# Side-chain swaps in a nanobody against a UTRA domain-containing protein

The target is a UTRA domain-containing protein from Actinomycetes.

Target sequence, possibly one domain of the protein: MTTDAPTGLLHLLSVGKEKELILRVHGTMPAAERLVSWMEQGAVVSLQVSHEGEPGTFTYVVNFRHVVAARFAPYARTRISSF

Starting nanobody, numbered sequentially rather than by an antibody scheme: QVQLVESGGGPVEAGGSLRLSCAASGRTSNRDLVAWFRQAPGKEREFLSVLSWRTGATSIADSVKGRFTMSRDPAKITVYLQMNGLKPEDTAVYYCAAIEGGPFVEFNPNNPEFDWGQGTQVTVSS

Folding the sequences together gives this model.
């Protein structure tokens, strides 16, 4: 598995939205404690993200002041889908 | 040592436009990002936009998207903030900051590790 592959999916639910925004993120993802801190502080954070089926990554900026729920779903590094 | 100097501020009438400049002197090689912030009287410093030196890619805060755009002069170590459709609520001191890049970057408006400029005043009259 290459280091260029996306690391997983960051699910964000913002104030006033019924559906989550799902971001395909790259690089080292923060621990759950960091996500909690960002929501508590209302931090503005840039992430490296991609769209499925498109080459390359781009900078996506999130204002966590407007985020009411967040979770990170990492991709499996090996194929273990039988779990 | 990186020194940043903002310029281009001043008085402007509502609906008008200004282009701010952020000129860097010294070494900026480990500062991959340049961001604009502003601080209105009595309010906290607010993130506006960020640009990557390496790629030229930008991202703009939702509050000013469609009115403000960020760009760079590829021949110089200068970034710009183009501000259109200015409103009295845009009155603030505008700061640029040089920031070390990474897989995620927190744009904390009070981070002392950023290389901050001294700011330029924008005053929008009605």
């Amino acid at each position: 598995m290459t280091t260029d592959a996306p690391t997983g999916l960051l699910h964000l639910l913002s104030v006033g939205k019924e559906k989550e925004l799902i971001l395909r993120v790259h690089g080292t993802m923060p621990a759950a404690e960091r996500l909690v801190s960002w929501m508590e502080q209302g931090a503005v954070v840039s992430l490296q993200v991609s769209h499925e089926g498109e080459p390359g990554t781009f900078t996506y900026v999130v204002n966590f002041r407007h985020v009411v729920a967040a979770r990170f779903a990492p991709y499996a590094r090996t194929r273990i889908s039988s779990f | 040592q990186v020194q940043l100097v903002e310029s281009g501020g001043g008085p402007v009438e509502a609906g008008g436009s200004l282009r701010l400049s952020c000129a860097a002197s010294g070494r900026t090689s480990n500062r991959d990002l340049v961001a604009w912030f502003r601080q209105a009287p009595g309010k906290e410093r607010e993130f506006l936009s960020v640009l990557s030196w390496r790629t030229g890619a930008t991202s703009i805060a939702d509050s000013v998207k469609g009115r403000f755009t960020m760009s760079r002069d590829p021949a110089k170590i200068t970034v710009y903030l183009q501000m259109n459709g200015l409103k009295p609520e845009d009155t603030a001191v505008y700061y640029c900051a040089a920031i070390e890049g990474g897989p995620f970057v927190e744009f904390n408006p009070n981070n002392p590790e950023f290389d901050w400029g001294q700011g330029t005043q924008v005053t929008v009259s009605s």

Nobody has measured binding here, so every structure and outcome below is a computed prediction.

## P103D+V105I

Both swaps are in the binder's CDR3, where P103 rests against target G27 and V105 forms a backbone hydrogen bond with target S46. Together they leave predicted binding about the same, and neither is kept.

I105 preserves the S46 bond. D103 still meets G27 and adds hydrogen bonds to target T28 and the backbone of Q48. Burying an aspartate costs it water, which may cancel the benefit, though the two swaps could also offset each other.

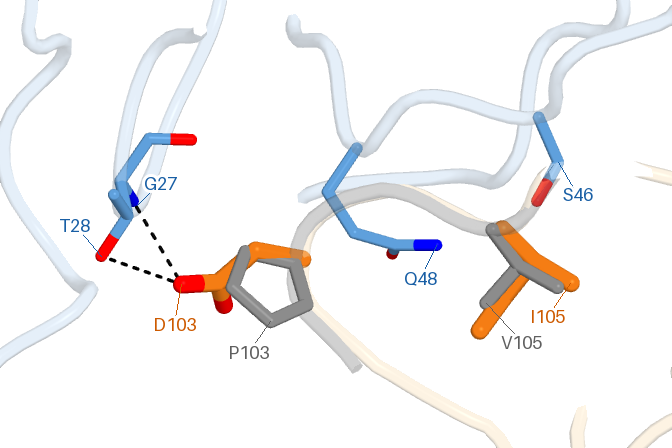
P103D+V105I near target G27, T28, S46 and Q48, with old side chains in gray, new ones in orange and target residues in blue. Only one of the repeated predictions is pictured each time, with dashes for its possible hydrogen bonds; the discussion ignores those that don't recur across predictions.

## F104Y

F104, in CDR3, lies against target P30 and the helix residues R34 and W38. Predicted binding by the F104Y variant surpasses that of the starting design, making it the best design so far.

Y104 keeps P30 and W38 but no longer packs against R34, so added contacts don't explain the gain. Tyrosine may suit a partly exposed site by retaining the ring while offering a polar tip.

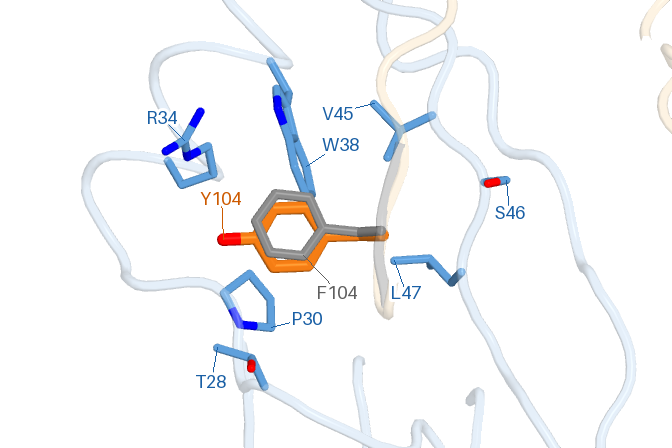
F104Y with target P30, R34, W38 and their neighbors.

## V105Q

Binder V105 holds target S46, a strand residue, through its backbone. With glutamine here, predicted binding suffers badly, and valine stays.

The model cannot place this variant on the target with confidence. Valine and the isoleucine tried earlier are both β-branched and favor an extended backbone, so flexible glutamine is probably worse at presenting that backbone to the strand.

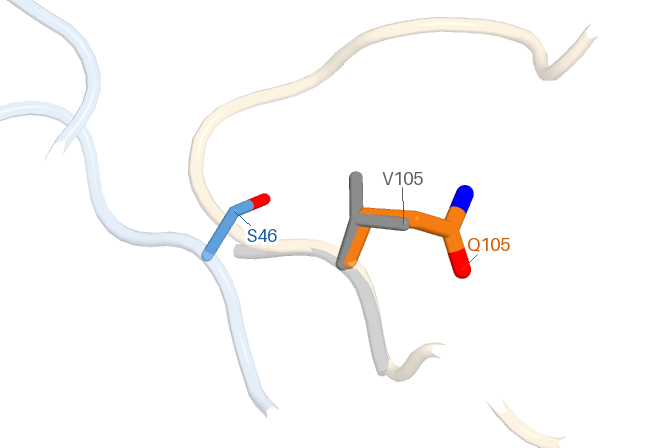
V105Q beside target S46.

## V34M+T58A

Binder V34, in CDR1, has no consistent contact with the target, and binder T58, in CDR2, only grazes target T59. In this variant, predicted recognition of the target is better, and both swaps are carried forward.

Neither new side chain makes a lasting target contact, but binder Y104 gains a hydrogen bond to target R34. The effect is presumably indirect, perhaps through how the loops settle, and neither swap can be credited alone.

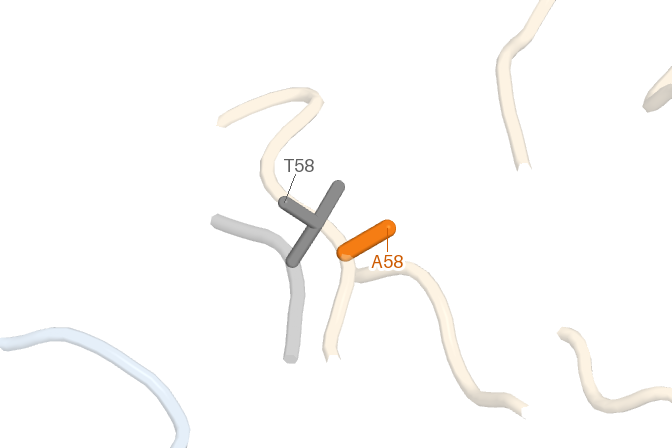
T58A, with no target residue close enough to draw.

## F107L

F107, in CDR3, lies across target V44, V45 and S46 and shares a backbone hydrogen bond with V44. Swapped into the best design so far, leucine severely impairs predicted binding and is dropped.

The binder shifts, L107 meets target V61 instead, and Y104 loses its bond to target R34. Hydrophobicity alone seems insufficient: the broad, flat ring probably holds this part of the loop in register with the strand.

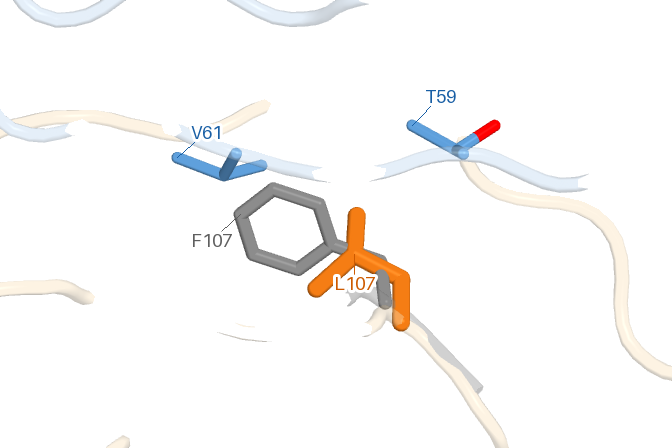
F107L near target T59 and V61, with the old binder laid onto the new pose.

## G102R

G102, in CDR3, just brushes target Q48. Predicted binding by the G102R variant trails far behind the best design so far, so glycine remains.

The nanobody docks differently, with R102 only skimming target N63 and H66. Glycine needs little room and allows backbone angles that other residues resist, and the loop may depend on either property.

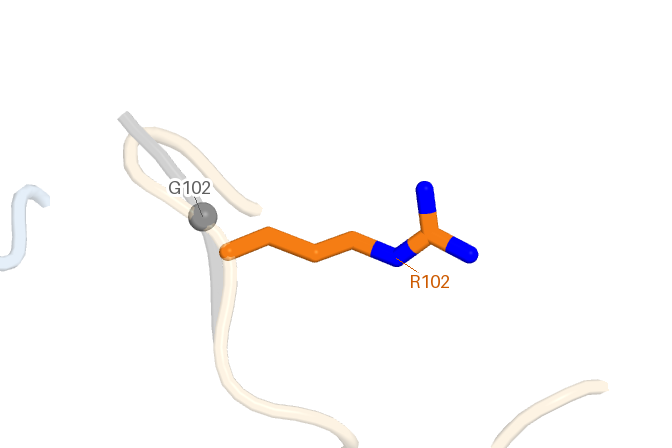
G102R with the old binder laid onto the new pose and no target residue close enough to draw.

## Y104F+F107S

Binder Y104 touches target P30 and W38 and hydrogen-bonds to R34, while binder F107 covers target V44 through S46. With this pair, predicted binding suffers heavily, and both swaps are discarded.

The binder takes another orientation, with F104 against target L12, S14 and L21 and S107 hydrogen-bonded to target T59. F107S is the likelier culprit, since the starting design accommodates F104 and losing the ring at 107 was already costly.

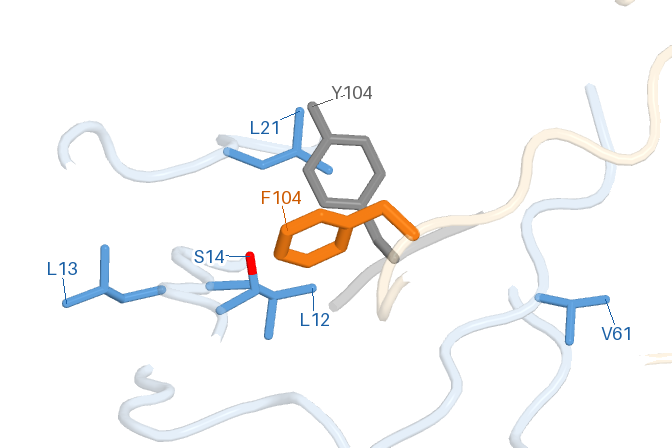
Y104F near target L12, S14 and L21, with the old binder laid onto the new pose.

## Y104L

This swap changes only binder Y104, the ring against target P30, R34 and W38. In the Y104L variant, predicted recognition is far poorer, and tyrosine stays.

No reliable docking emerges. Leucine is hydrophobic but shorter and not flat, so it probably cannot cover the proline and tryptophan as an aromatic ring does.

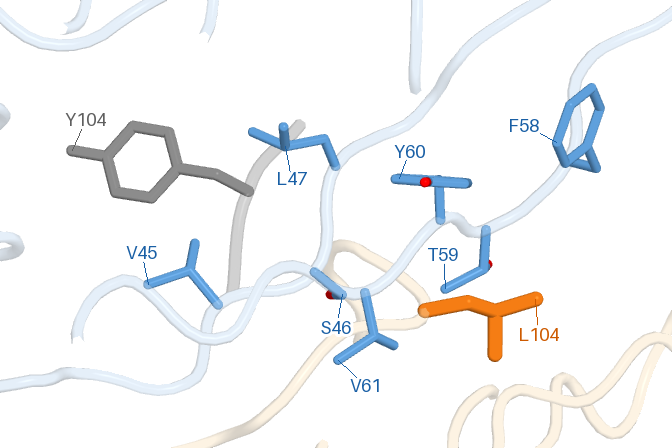
Y104L near target V45 to L47 and F58 to V61, with the variant laid onto the earlier design's pose.

## D32Y

Binder D32 sits in CDR1 without any regular contact with the target. Swapping in tyrosine does not appreciably alter predicted binding, and the swap is not kept.

Y32 finds no partner either. A large change in size and charge apparently matters little at a position outside the interface.

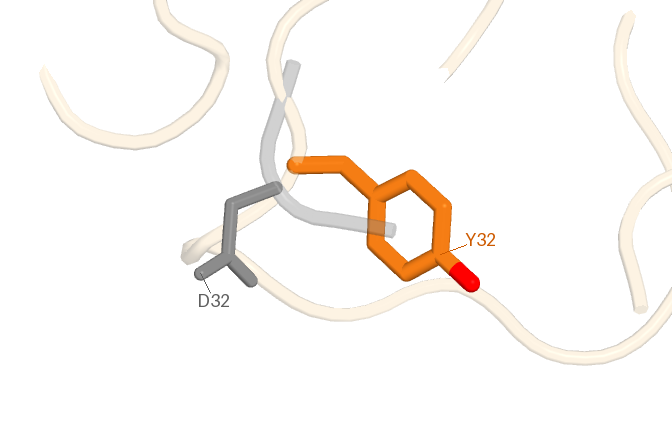
D32Y, with no target residue close enough to draw.

## V105G

This swap removes the side chain of binder V105, whose backbone pairs with target S46. Predicted binding falls far short of the best design so far, and valine is retained.

The model settles on no trustworthy arrangement. Glycine has the atoms for the same hydrogen bond, but its flexibility likely makes the extended shape harder to hold.

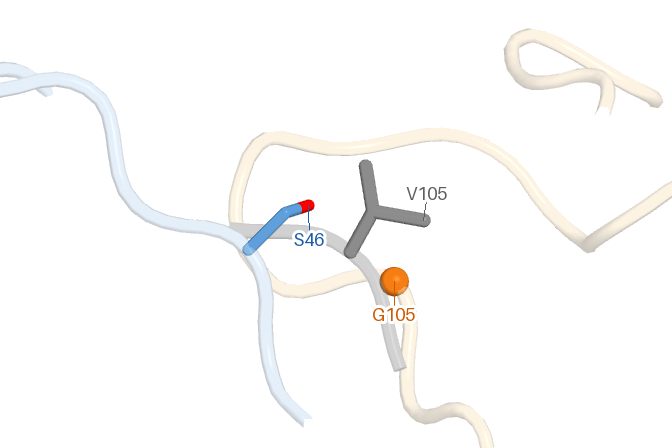
V105G beside target S46.

## S52D

Binder S52, in CDR2, makes only glancing contact with target T59. With aspartate here, predicted binding improves greatly, and this variant becomes the best design so far.

D52 presses against T59 and hydrogen-bonds to it. Elsewhere, binder R54 gains a hydrogen bond to target Q48, and Y104 now also touches target M29. The carboxylate reaches farther than serine's hydroxyl and is a good acceptor for threonine, so it plausibly anchors CDR2 and seats the whole binder more snugly.

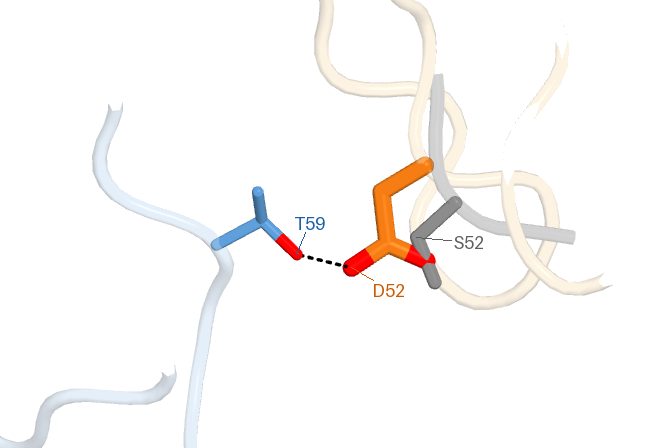
S52D beside target T59.

## Y104W

Binder Y104 now contacts target M29, P30 and W38 and hydrogen-bonds to R34. In the Y104W variant, predicted recognition is intact but about the same, so tyrosine stays.

W104 lies against P30, R34 and W38, without the M29 contact or the hydrogen bond. The larger ring may make up for those losses, suggesting that aromatic surface matters more here than that particular bond.

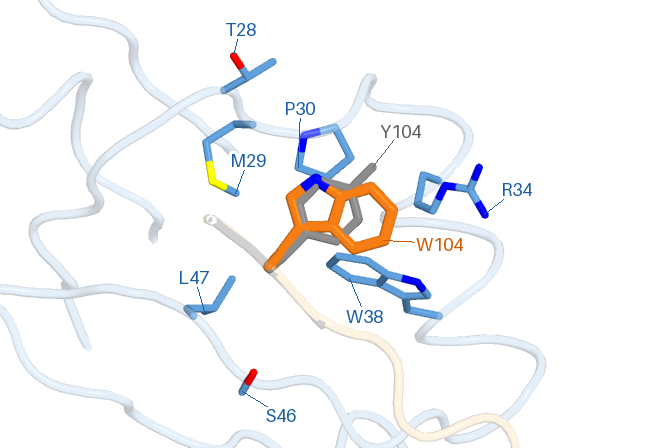
Y104W with target M29, P30, R34, W38 and their neighbors.

## Y104R

Here arginine replaces the binder's tyrosine amid target M29, P30, R34 and W38. The swap sharply impairs predicted binding and is rejected.

The variant has no dependable placement. It loses the ring, as Y104L does, and would also bring a positive charge close to target R34, which probably adds repulsion.

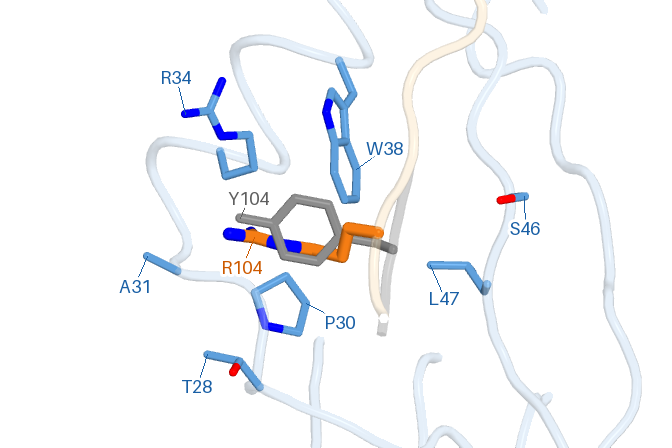
Y104R with target P30, R34, W38 and their neighbors.

## V105G with D52 present

Binder V105 still pairs with target S46, and glycine is now tried in the design carrying S52D. Predicted binding trails the best design so far by a wide margin, and valine stays.

As before, the model cannot dock it convincingly. The added CDR2 contacts apparently do not compensate for a looser CDR3 backbone.

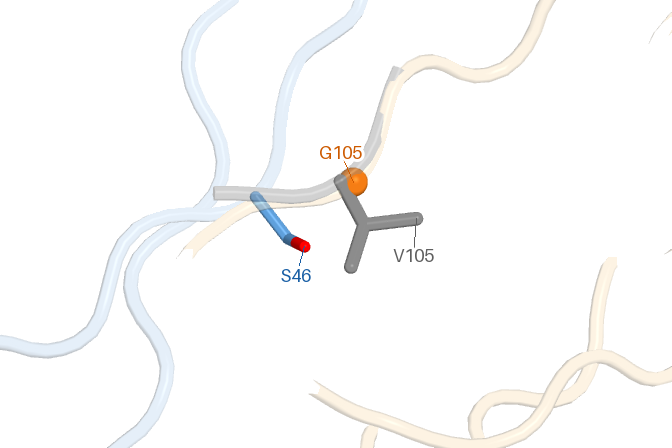
V105G beside target S46.

## G102D

Binder G102, which lightly touches target Q48, now becomes aspartate. Predicted binding suffers greatly, and the swap is dropped.

The binder reorients, leaving D102 at the fringe of target N63 and H66, much like R102. Since opposite charges give the same result, the likely problem is losing glycine's small size or backbone freedom.

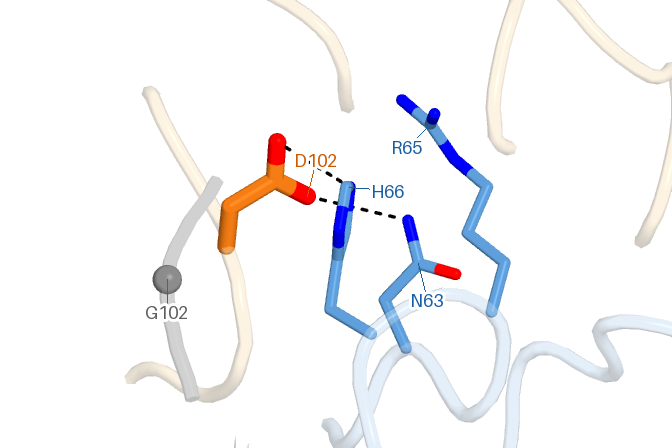
G102D near target N63, R65 and H66, with the old binder laid onto the new pose.

## S59N+P103F

Binder S59, in CDR2, rests against target V61. Binder P103 touches target G27 and by now has a backbone hydrogen bond with Q48. In this variant, predicted recognition is poorer, and neither swap is kept.

The binder slides, and neither new residue holds a contact. Y104 also loses target M29, and F107 loses target V45. Both replacements are bulkier and may crowd the interface, but their effects can't be separated.

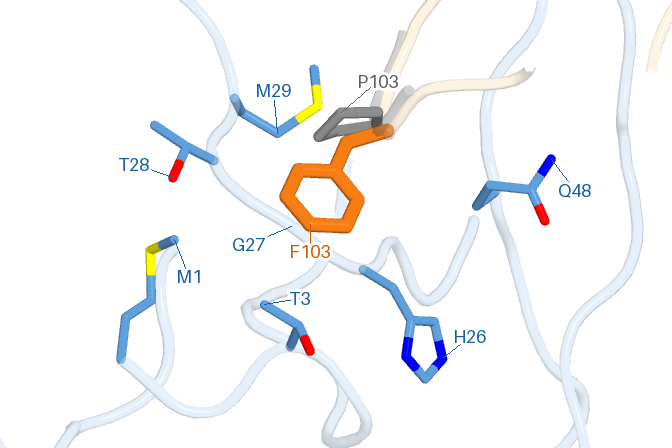
P103F near target H26 to M29 and Q48.

## P103L+Y104R

Binder P103 meets target G27 and Q48, and the neighboring Y104 meets target M29, P30, R34 and W38. Swapped into the best design so far, this pair drastically impairs predicted binding and is discarded.

The modelled placement is too uncertain to read contacts from. Y104R does similar damage alone, so this says little about leucine at 103.

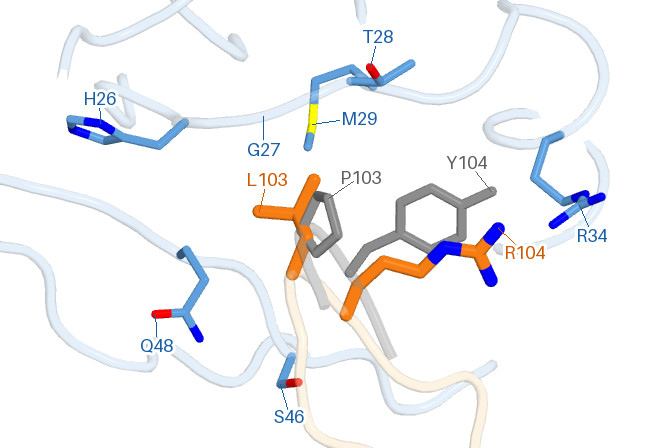
P103L+Y104R near target G27, M29, R34 and Q48, with the variant laid onto the earlier design's pose.

## P103I+V105E

Binder P103 and V105 make backbone bonds to target Q48 and S46, respectively, and P103 also touches G27. Predicted binding by this variant lags far behind the best design so far, and both original residues stay.

No credible docking is found. Glutamate lacks β-branching, like glutamine and glycine, so V105E is a reasonable suspect, though P103I may contribute.

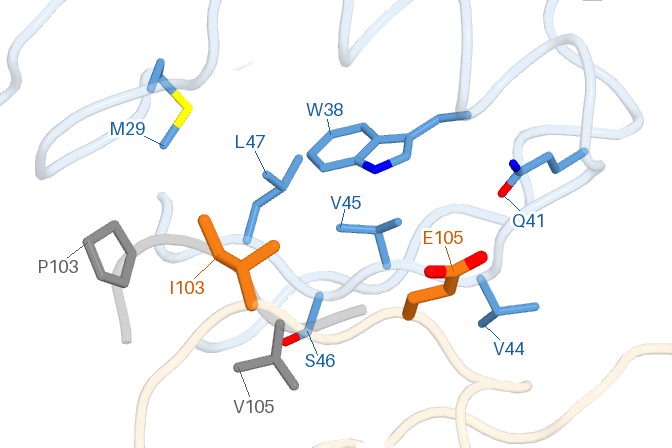
P103I+V105E near target M29, W38 and V44 to L47, with the variant laid onto the earlier design's pose.

## P103L+Y104Q

These swaps replace the binder's proline beside target G27 and Q48 and its tyrosine beside target M29, P30, R34 and W38. Predicted binding suffers severely, and neither is carried forward.

The binder moves. L103 keeps the Q48 backbone bond and leans on that residue, while Q104 hydrogen-bonds to the backbone of target T28 and touches L47. The ring's former contacts are gone, which fits the other non-aromatic swaps at 104, although P103L may share the blame.

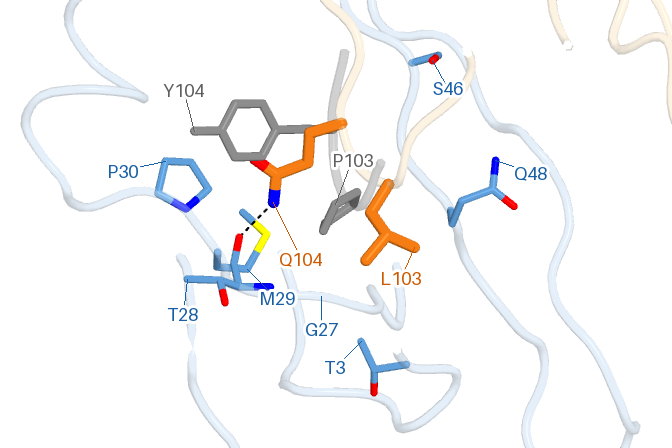
P103L+Y104Q near target G27 to P30, S46 and Q48.

## What this target wants

The best design overall is V34M+S52D+T58A+F104Y. It is predicted to bind far better than the start, with a confidently modelled interface.

Final sequence: QVQLVESGGGPVEAGGSLRLSCAASGRTSNRDLMAWFRQAPGKEREFLSVLDWRTGAASIADSVKGRFTMSRDPAKITVYLQMNGLKPEDTAVYYCAAIEGGPYVEFNPNNPEFDWGQGTQVTVSS

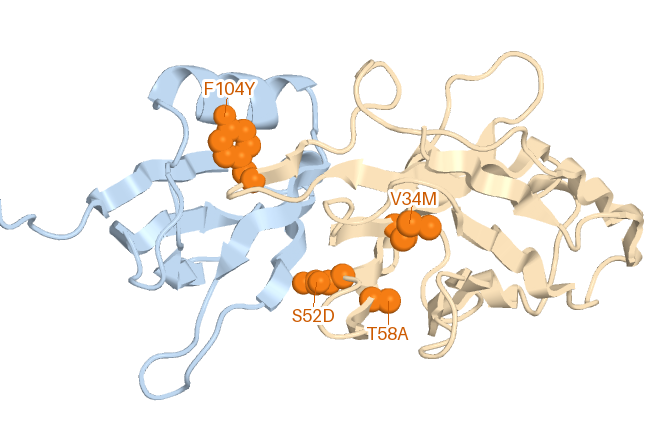
The whole final complex, with the target in pale blue, the binder in pale orange and the side chains that differ from the start as orange spheres.

The predictions favor a CDR3 whose backbone pairs with the target strand, through binder P103, V105 and F107 bonding to target Q48, S46 and V44. They favor a β-branched residue at 105 and phenylalanine at 107. Binder position 104 wants an aromatic ring against target P30 and W38, with tyrosine and tryptophan about equal and tyrosine ahead of phenylalanine. Glycine is preferred at 102. Proline is a sensible default at 103, although it was never swapped alone.

In CDR2, the predictions favor aspartate at 52 to hydrogen-bond with target T59, the largest single gain, accompanied by binder R54 reaching target Q48. Binder M34 and A58 help as a pair, apparently indirectly.

Other contacts persist from the start but were never tested individually. Binder E106 forms a salt bridge with target R34 and a hydrogen bond with W38, framework F47 rests against target V44, and binder S59 meets target V61.

The predictions argue against non-aromatic residues at 104 or 107, glycine or long polar side chains at 105, and either charge at 102.